User: The target is small ribosomal subunit protein bS16 from a Kiritimatiellia bacterium.

Target sequence: MAVRIRLRRMGRKNRPFYRVVVTDARNAVKGKYLEMVGWYDPLAEGTNFSLKLDRIQYWQAKGAQMSESVRSLVRRARRTPSDNAQSTE

Starting minibinder: EEEEEEDDDELFDEALKKARKVVKKNKGKSDKEIAEKIFEELMKSPELRKRLKSSRIRDYLAAIIAQDARDLGVPEKEMKKLLKEIFKAKAQ

In silico complex, binder last:
Amino acid sequence: MAVRIRLRRMGRKNRPFYRVVVTDARNAVKGKYLEMVGWYDPLAEGTNFSLKLDRIQYWQAKGAQMSESVRSLVRRARRTPSDNAQSTE
Amino acid sequence: EEEEEEDDDELFDEALKKARKVVKKNKGKSDKEIAEKIFEELMKSPELRKRLKSSRIRDYLAAIIAQDARDLGVPEKEMKKLLKEIFKAKAQ
């Protein structure tokens, strides 16, 4: 319940991109999120997303639910962390 | 005044679940056949049927589905191209 990690649309109508954000469904204030943990631009060539995996793991441990889009990105990031994760450790 | 309260994340989630099911069920078939079956599965959802009339949604879904399906062994660039062509031709 409550905390979700989901995509948030940004940019113009014909050129949106997405932030990966942690939100609290119980307190859905417009435009607000608890933390930004990445970005995703589906149409960009090359590296088209980046995730803060340690932050996502933290929120998951607290019970946050990921949308299917975010799950897909997390799986991709874990397969090639140097390319799609901001943690360099 | 254009206050569309569309939730792209929810739409993408539904589409990804449907596409993933099709890819898994049709392993070994041609990329073209898989792409056609993905479209057929998406059209079973009234919301996806409505939203695929948007060229923006078609482009983004084709990209997102192809990127996700890469983990299942489908060639990403070819699948994206096929999905875009099929969506444009058939989603009216």

Advisor: All structures and outcomes here are computed predictions, untested by experiment.

User: What does Lys17→Glu in the binder do?

Advisor: Predicted affinity is much lower. Lys17, in helix 1, only grazes the target's Glu68, and the variant cannot be placed reliably on the target. A negative charge beside Glu68 may be repelled.

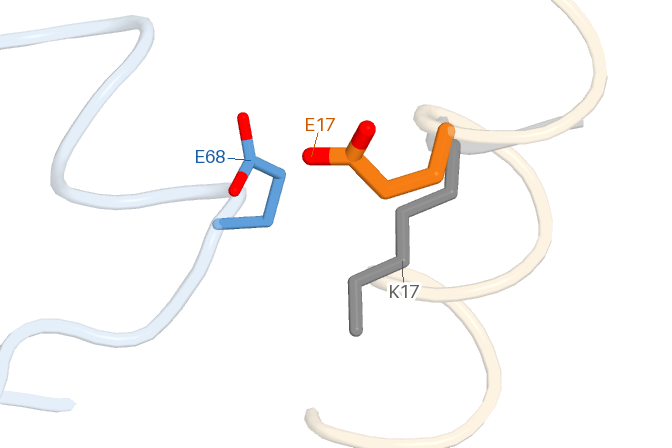
Lys17→Glu overlaid on the parent's pose near target Glu68, with the old side chain gray, the new one orange and target residues blue. The close-ups each come from a single predicted structure, whose polar contacts are dashed; a bond that most other predictions lack is treated as absent in the text.

User: What about Asp9→Glu?

Advisor: The modelled interaction gets stronger, and this becomes the parent sequence. Both helix 1 residues form a salt bridge with target Arg6 and hydrogen bonds to Ser67 and the Leu7 backbone. Glutamate gives up a salt bridge to target Arg4 but adds packing against Ser67, so its extra reach may fit this site better.

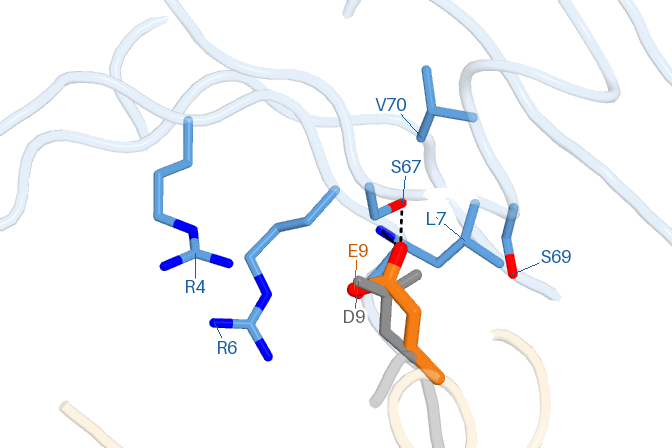
Asp9→Glu among target Arg4, Arg6, Leu7 and Ser67.

User: How does Tyr60→Trp fare?

Advisor: It makes the modelled interaction far weaker. Tyr60, in helix 4, hydrogen-bonds to target Arg15 and the Pro16 backbone, and rests against Pro16, Tyr18, Pro42 and Leu43. Tryptophan loses both bonds and touches only target Arg9, Pro16 and Leu43. Its larger ring probably fits poorly beside Tyr18.

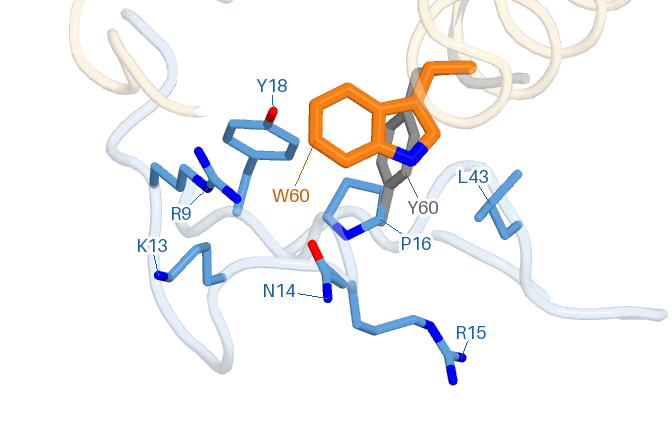
Tyr60→Trp with target Arg9, Arg15, Pro16, Tyr18 and Leu43.

User: And Arg56→Pro?

Advisor: Predicted affinity is lower. Arg56, in helix 4, touches target Asn14 and sits near the like-charged Arg9. Proline removes that charge and adds contact with target Pro16, but binder Arg51 now approaches Arg9, and binder Gln67 loses its bond to the target's Pro42 backbone. Proline may be distorting the helix.

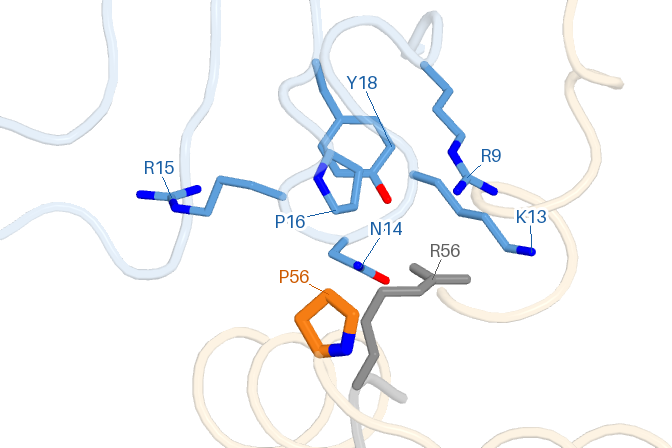
Arg56→Pro near target Arg9, Asn14 and Pro16.

User: What happens with Leu16→Lys/Asp68→Glu?

Advisor: The pair gives much lower predicted affinity. In the parent, Leu16 lies against target Glu68 and Ser69, while binder Asp68 hydrogen-bonds to target Ser72 and pairs with Arg75. The variant has no dependable bound arrangement, and either mutation could be responsible.

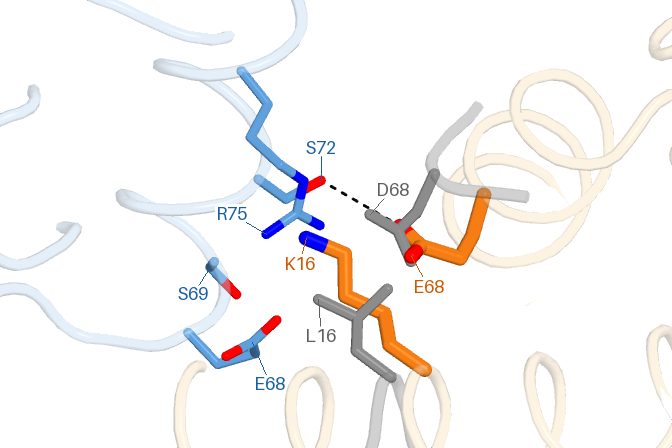
Leu16→Lys/Asp68→Glu with target Glu68, Ser69, Ser72 and Arg75.

User: What about Gln67→Ala?

Advisor: Predicted affinity is about the same, and the parent keeps Gln67. This helix 4 glutamine hydrogen-bonds to target Tyr40, Arg76 and the Pro42 backbone. Alanine retains only packing against Arg76, while binder Ala63 gains contact with target Pro42. Those bonds may add little, or the new packing may offset their loss.

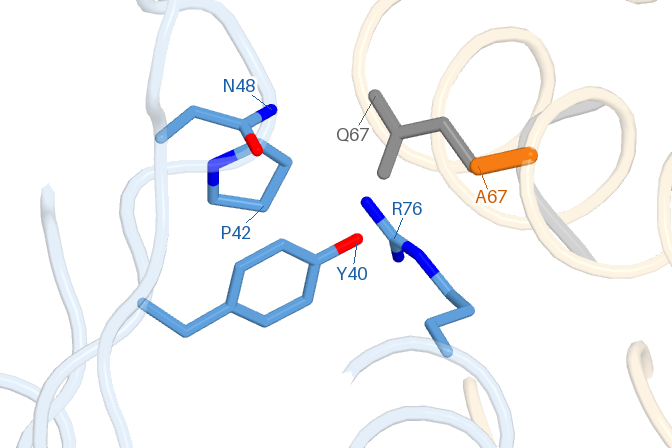
Gln67→Ala beside target Tyr40, Pro42 and Arg76.

User: And Asp13→Asn?

Advisor: The modelled interaction is essentially unchanged, so Asp13 stays in helix 1. Asparagine still touches target Glu68 and hydrogen-bonds to the side chain and backbone of Ser69. The bond to the Glu68 backbone goes, as does binder Glu9's packing against target Ser67. The negative charge at position 13 seems dispensable.

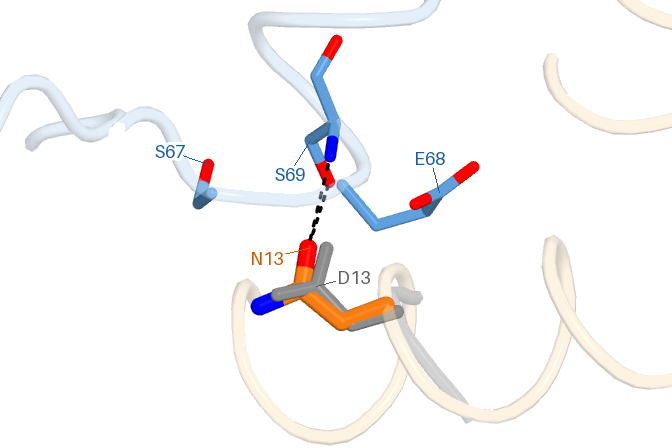
Asp13→Asn with target Ser67, Glu68 and Ser69.

User: How does Phe12→Glu/Arg56→Leu compare?

Advisor: Predicted affinity is far lower. The parent's Phe12 leans on target Tyr18 and its Arg56 on target Asn14, but the variant's placement is uncertain. Swapping an aromatic ring for a charge could spoil the Tyr18 contact, though losing Arg56 may also contribute.

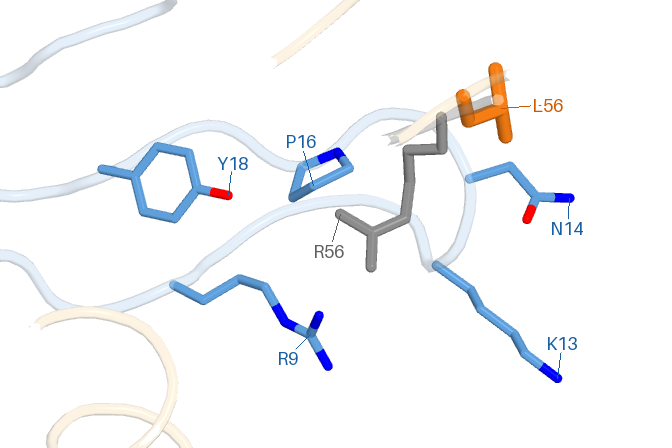
Arg56→Leu overlaid on the parent's pose near target Arg9, Asn14 and Pro16.

User: What does Ile64→Glu do?

Advisor: The modelled interaction gets much weaker. Ile64, in helix 4, nestles against target Tyr40 and Pro42, and no reliable complex emerges with glutamate. Burying a charge against those rings probably costs it contact with water for little return.

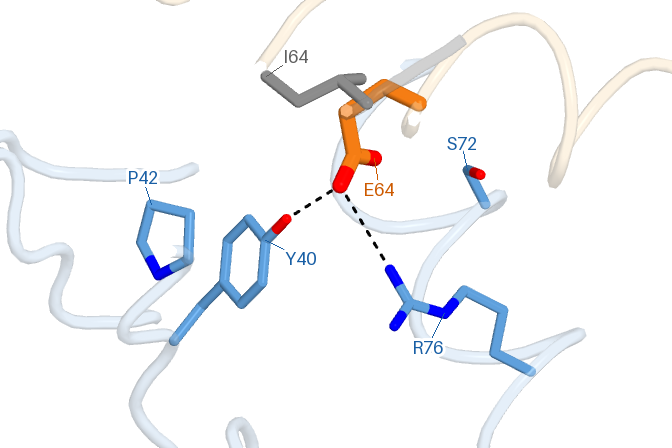
Ile64→Glu facing target Tyr40 and Pro42.

User: And Phe12→Tyr/Asp71→Asn?

Advisor: This variant has much lower predicted affinity. It adds a hydroxyl to the ring that meets target Tyr18, and removes the helix 4 charge that pairs with target Arg75 and Arg79. Either could hurt, and there is no trustworthy bound structure to show the new contacts.

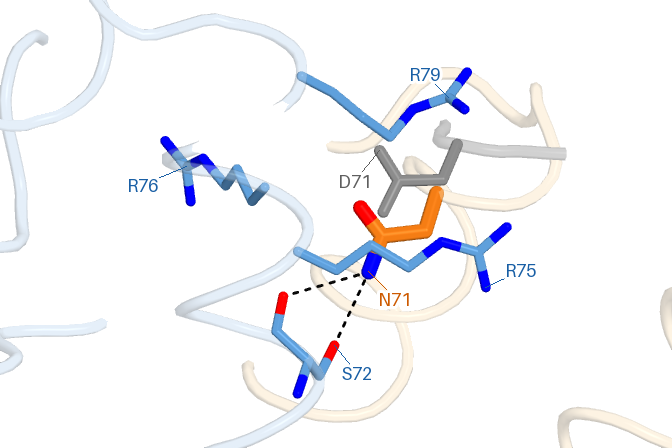
Asp71→Asn near target Arg75, Arg76 and Arg79.

User: What about Asp13→Glu?

Advisor: A far weaker modelled interaction results. Glutamate still touches target Glu68 but loses the hydrogen bonds to Glu68 and Ser69. Binder Arg20 gains a salt bridge to Glu68, while binder Tyr60 loses its bond to target Arg15. Since asparagine is tolerated, length appears to matter more than charge here.

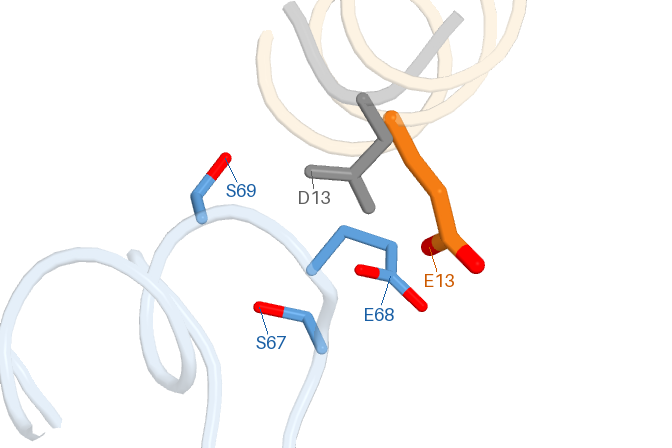
Asp13→Glu with target Ser67, Glu68 and Ser69.

User: How does Glu2→Gln/Ile64→Leu fare?

Advisor: Predicted affinity is much lower. Glu2, in a loop, only brushes target Lys30, and glutamine makes no lasting contact. Leu64 keeps target Tyr40 but loses Pro42, and binder Asp8, Tyr60 and Gln67 each lose a polar contact. Leucine's different branching may shift the interface, although its effect is not isolated.

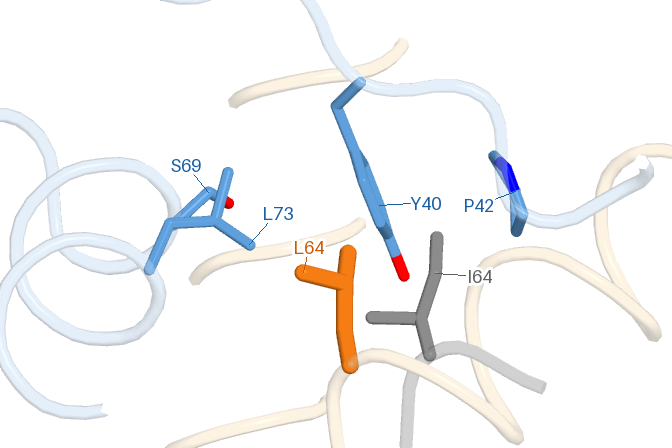
Ile64→Leu among target Tyr40, Pro42, Ser69 and Leu73.

User: And Glu2→Tyr/Glu9→Asp?

Advisor: The modelled interaction gets weaker. Tyr2 finds no stable partner. Asp9 keeps the salt bridge to target Arg6 but here lacks the Ser67 packing and the Leu7 backbone bond. That agrees with the earlier preference for glutamate, though Tyr2 may play a part.

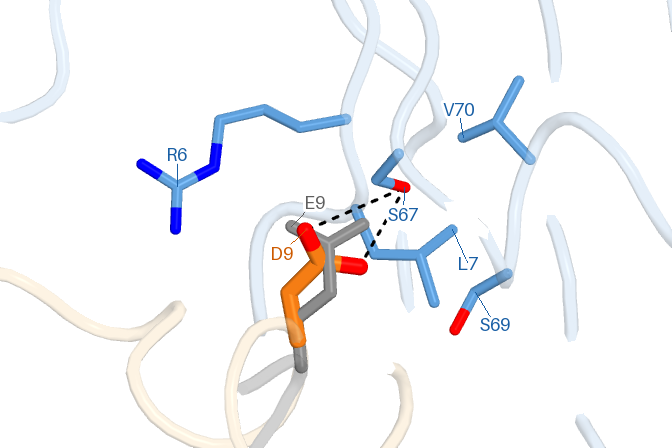
Glu9→Asp beside target Arg6, Leu7 and Ser67.

User: What happens with Glu9→Arg/Leu16→Met?

Advisor: Predicted affinity falls sharply, and the variant has no convincing position on the target. Arginine puts a positive charge where Glu9 pairs with target Arg6, making repulsion plausible. Methionine could also disturb the packing that Leu16 provides against target Glu68 and Ser69.

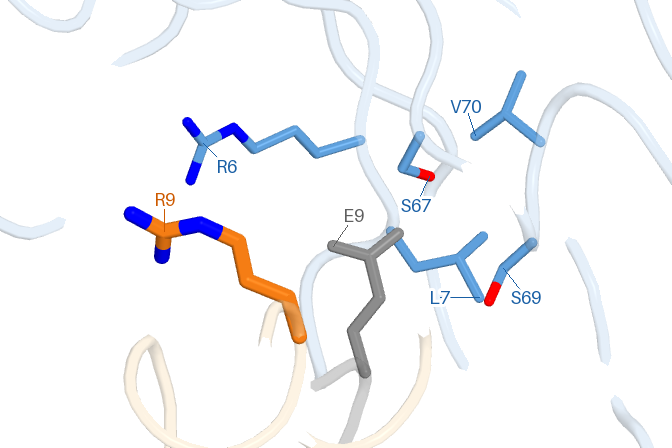
Glu9→Arg beside target Arg6, Leu7 and Ser67.

User: What about Tyr60→Gln/Ile64→Val?

Advisor: Predicted affinity is higher, and both mutations join Glu9 in the parent sequence. Gln60 trades tyrosine's hydrogen bonds to target Arg15 and Pro16 for one to Tyr18, and still touches Leu43. Val64, branched near the backbone like isoleucine, keeps both target Tyr40 and Pro42, and binder Ala63 now meets Pro42. Smaller side chains may let helix 4 settle better, but neither mutation can be credited alone.

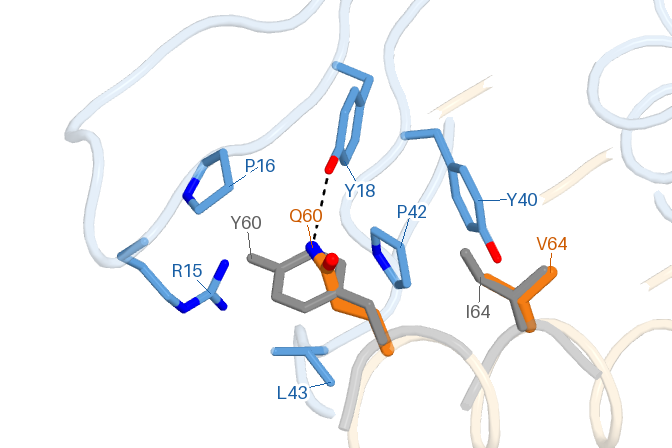
Tyr60→Gln/Ile64→Val with target Pro16, Tyr18, Tyr40, Pro42 and Leu43.

User: And Asp13→Tyr/Val64→Leu?

Advisor: The modelled interaction becomes much weaker, with no reliable bound structure. A bulky ring replaces the short side chain bonded to target Ser69, and leucine replaces the valine against target Tyr40 and Pro42. Earlier variants suggest that both could fit poorly.

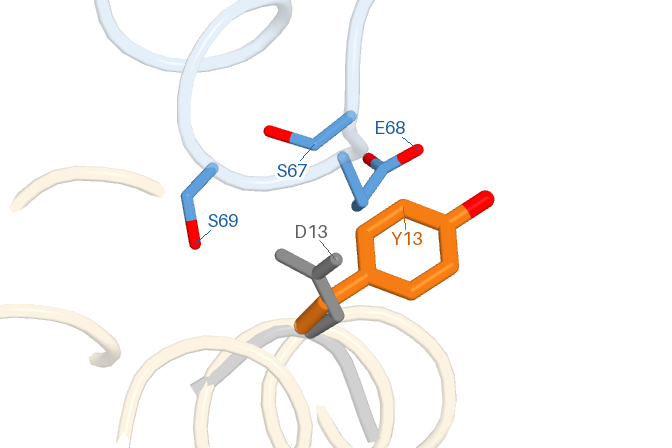
Asp13→Tyr overlaid on the parent's pose near target Ser67, Glu68 and Ser69.

User: How does Asp8→Val/Glu9→His compare?

Advisor: It has lower predicted affinity. Val8 loses aspartate's salt bridge to target Arg9 and hydrogen bond to Tyr18. His9 hydrogen-bonds to target Arg6 and the Leu7 backbone, but lacks the salt bridge and the Ser67 and Ser69 contacts. Removing both acids probably weakens attraction to this basic patch.

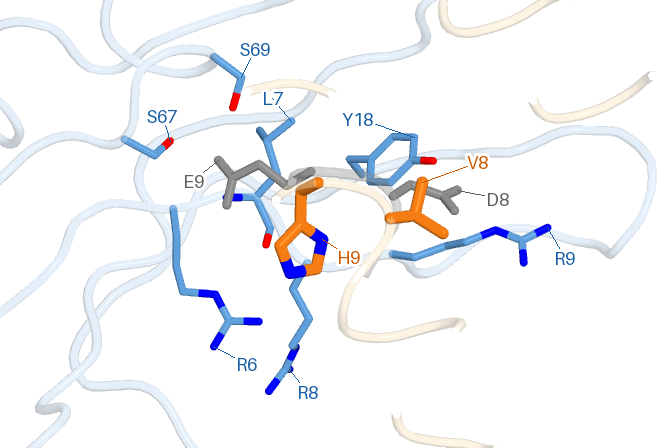
Asp8→Val/Glu9→His with target Arg6, Leu7, Arg9, Tyr18 and Ser67.

User: What does Arg56→Lys do?

Advisor: The modelled interaction gets weaker. Lysine remains near the like-charged target Arg9 and swaps packing against Pro16 for a hydrogen bond to the Lys13 backbone. Binder Ala63 also loses contact with target Pro42. Positive charge alone apparently cannot replace arginine.

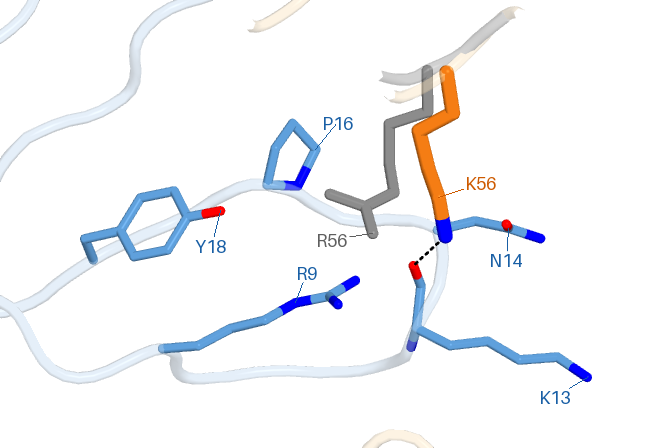
Arg56→Lys near target Arg9, Lys13 and Pro16.

User: Which design is best overall?

Advisor: Asp9→Glu/Tyr60→Gln/Ile64→Val has much higher predicted affinity than the starting binder, and its interface is modelled with confidence.

Its sequence: EEEEEEDDEELFDEALKKARKVVKKNKGKSDKEIAEKIFEELMKSPELRKRLKSSRIRDQLAAVIAQDARDLGVPEKEMKKLLKEIFKAKAQ

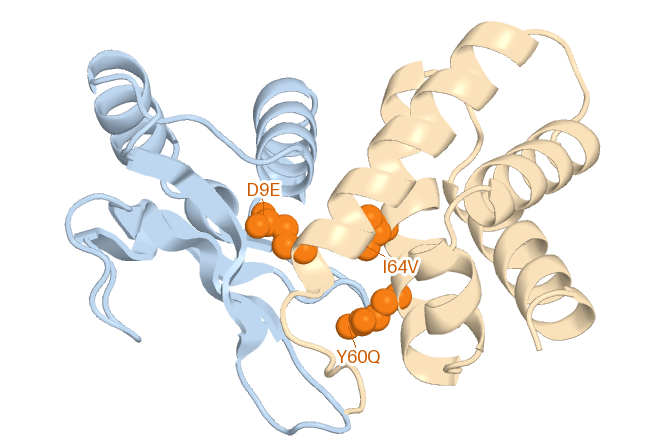
The final complex, with the target pale blue, the binder pale orange and the side chains of Asp9→Glu/Tyr60→Gln/Ile64→Val as orange spheres.

User: What does this target want from a binder?

Advisor: On helix 1, the predictions favor Asp8 and Glu9 facing target Arg9 and Arg6, and a short polar residue, aspartate or asparagine, at position 13 beside target Ser69. They also favor keeping Phe12 against target Tyr18 and Leu16 against target Glu68 and Ser69, though the evidence for binder positions 8, 12 and 16 comes only from paired mutations.

On helix 4, they favor Arg56, and Gln60 together with Val64, which meet target Tyr18 and the Tyr40 and Pro42 patch respectively. Binder Asp68 and Asp71 complement target Arg75 and Arg79, though neither is changed alone, and position 67 tolerates alanine.

The predictions argue against glutamate at binder positions 13, 17 or 64, tryptophan at 60, and proline or lysine at 56. Less directly, they disfavor leucine at 64 and removing the acids at 8 and 9.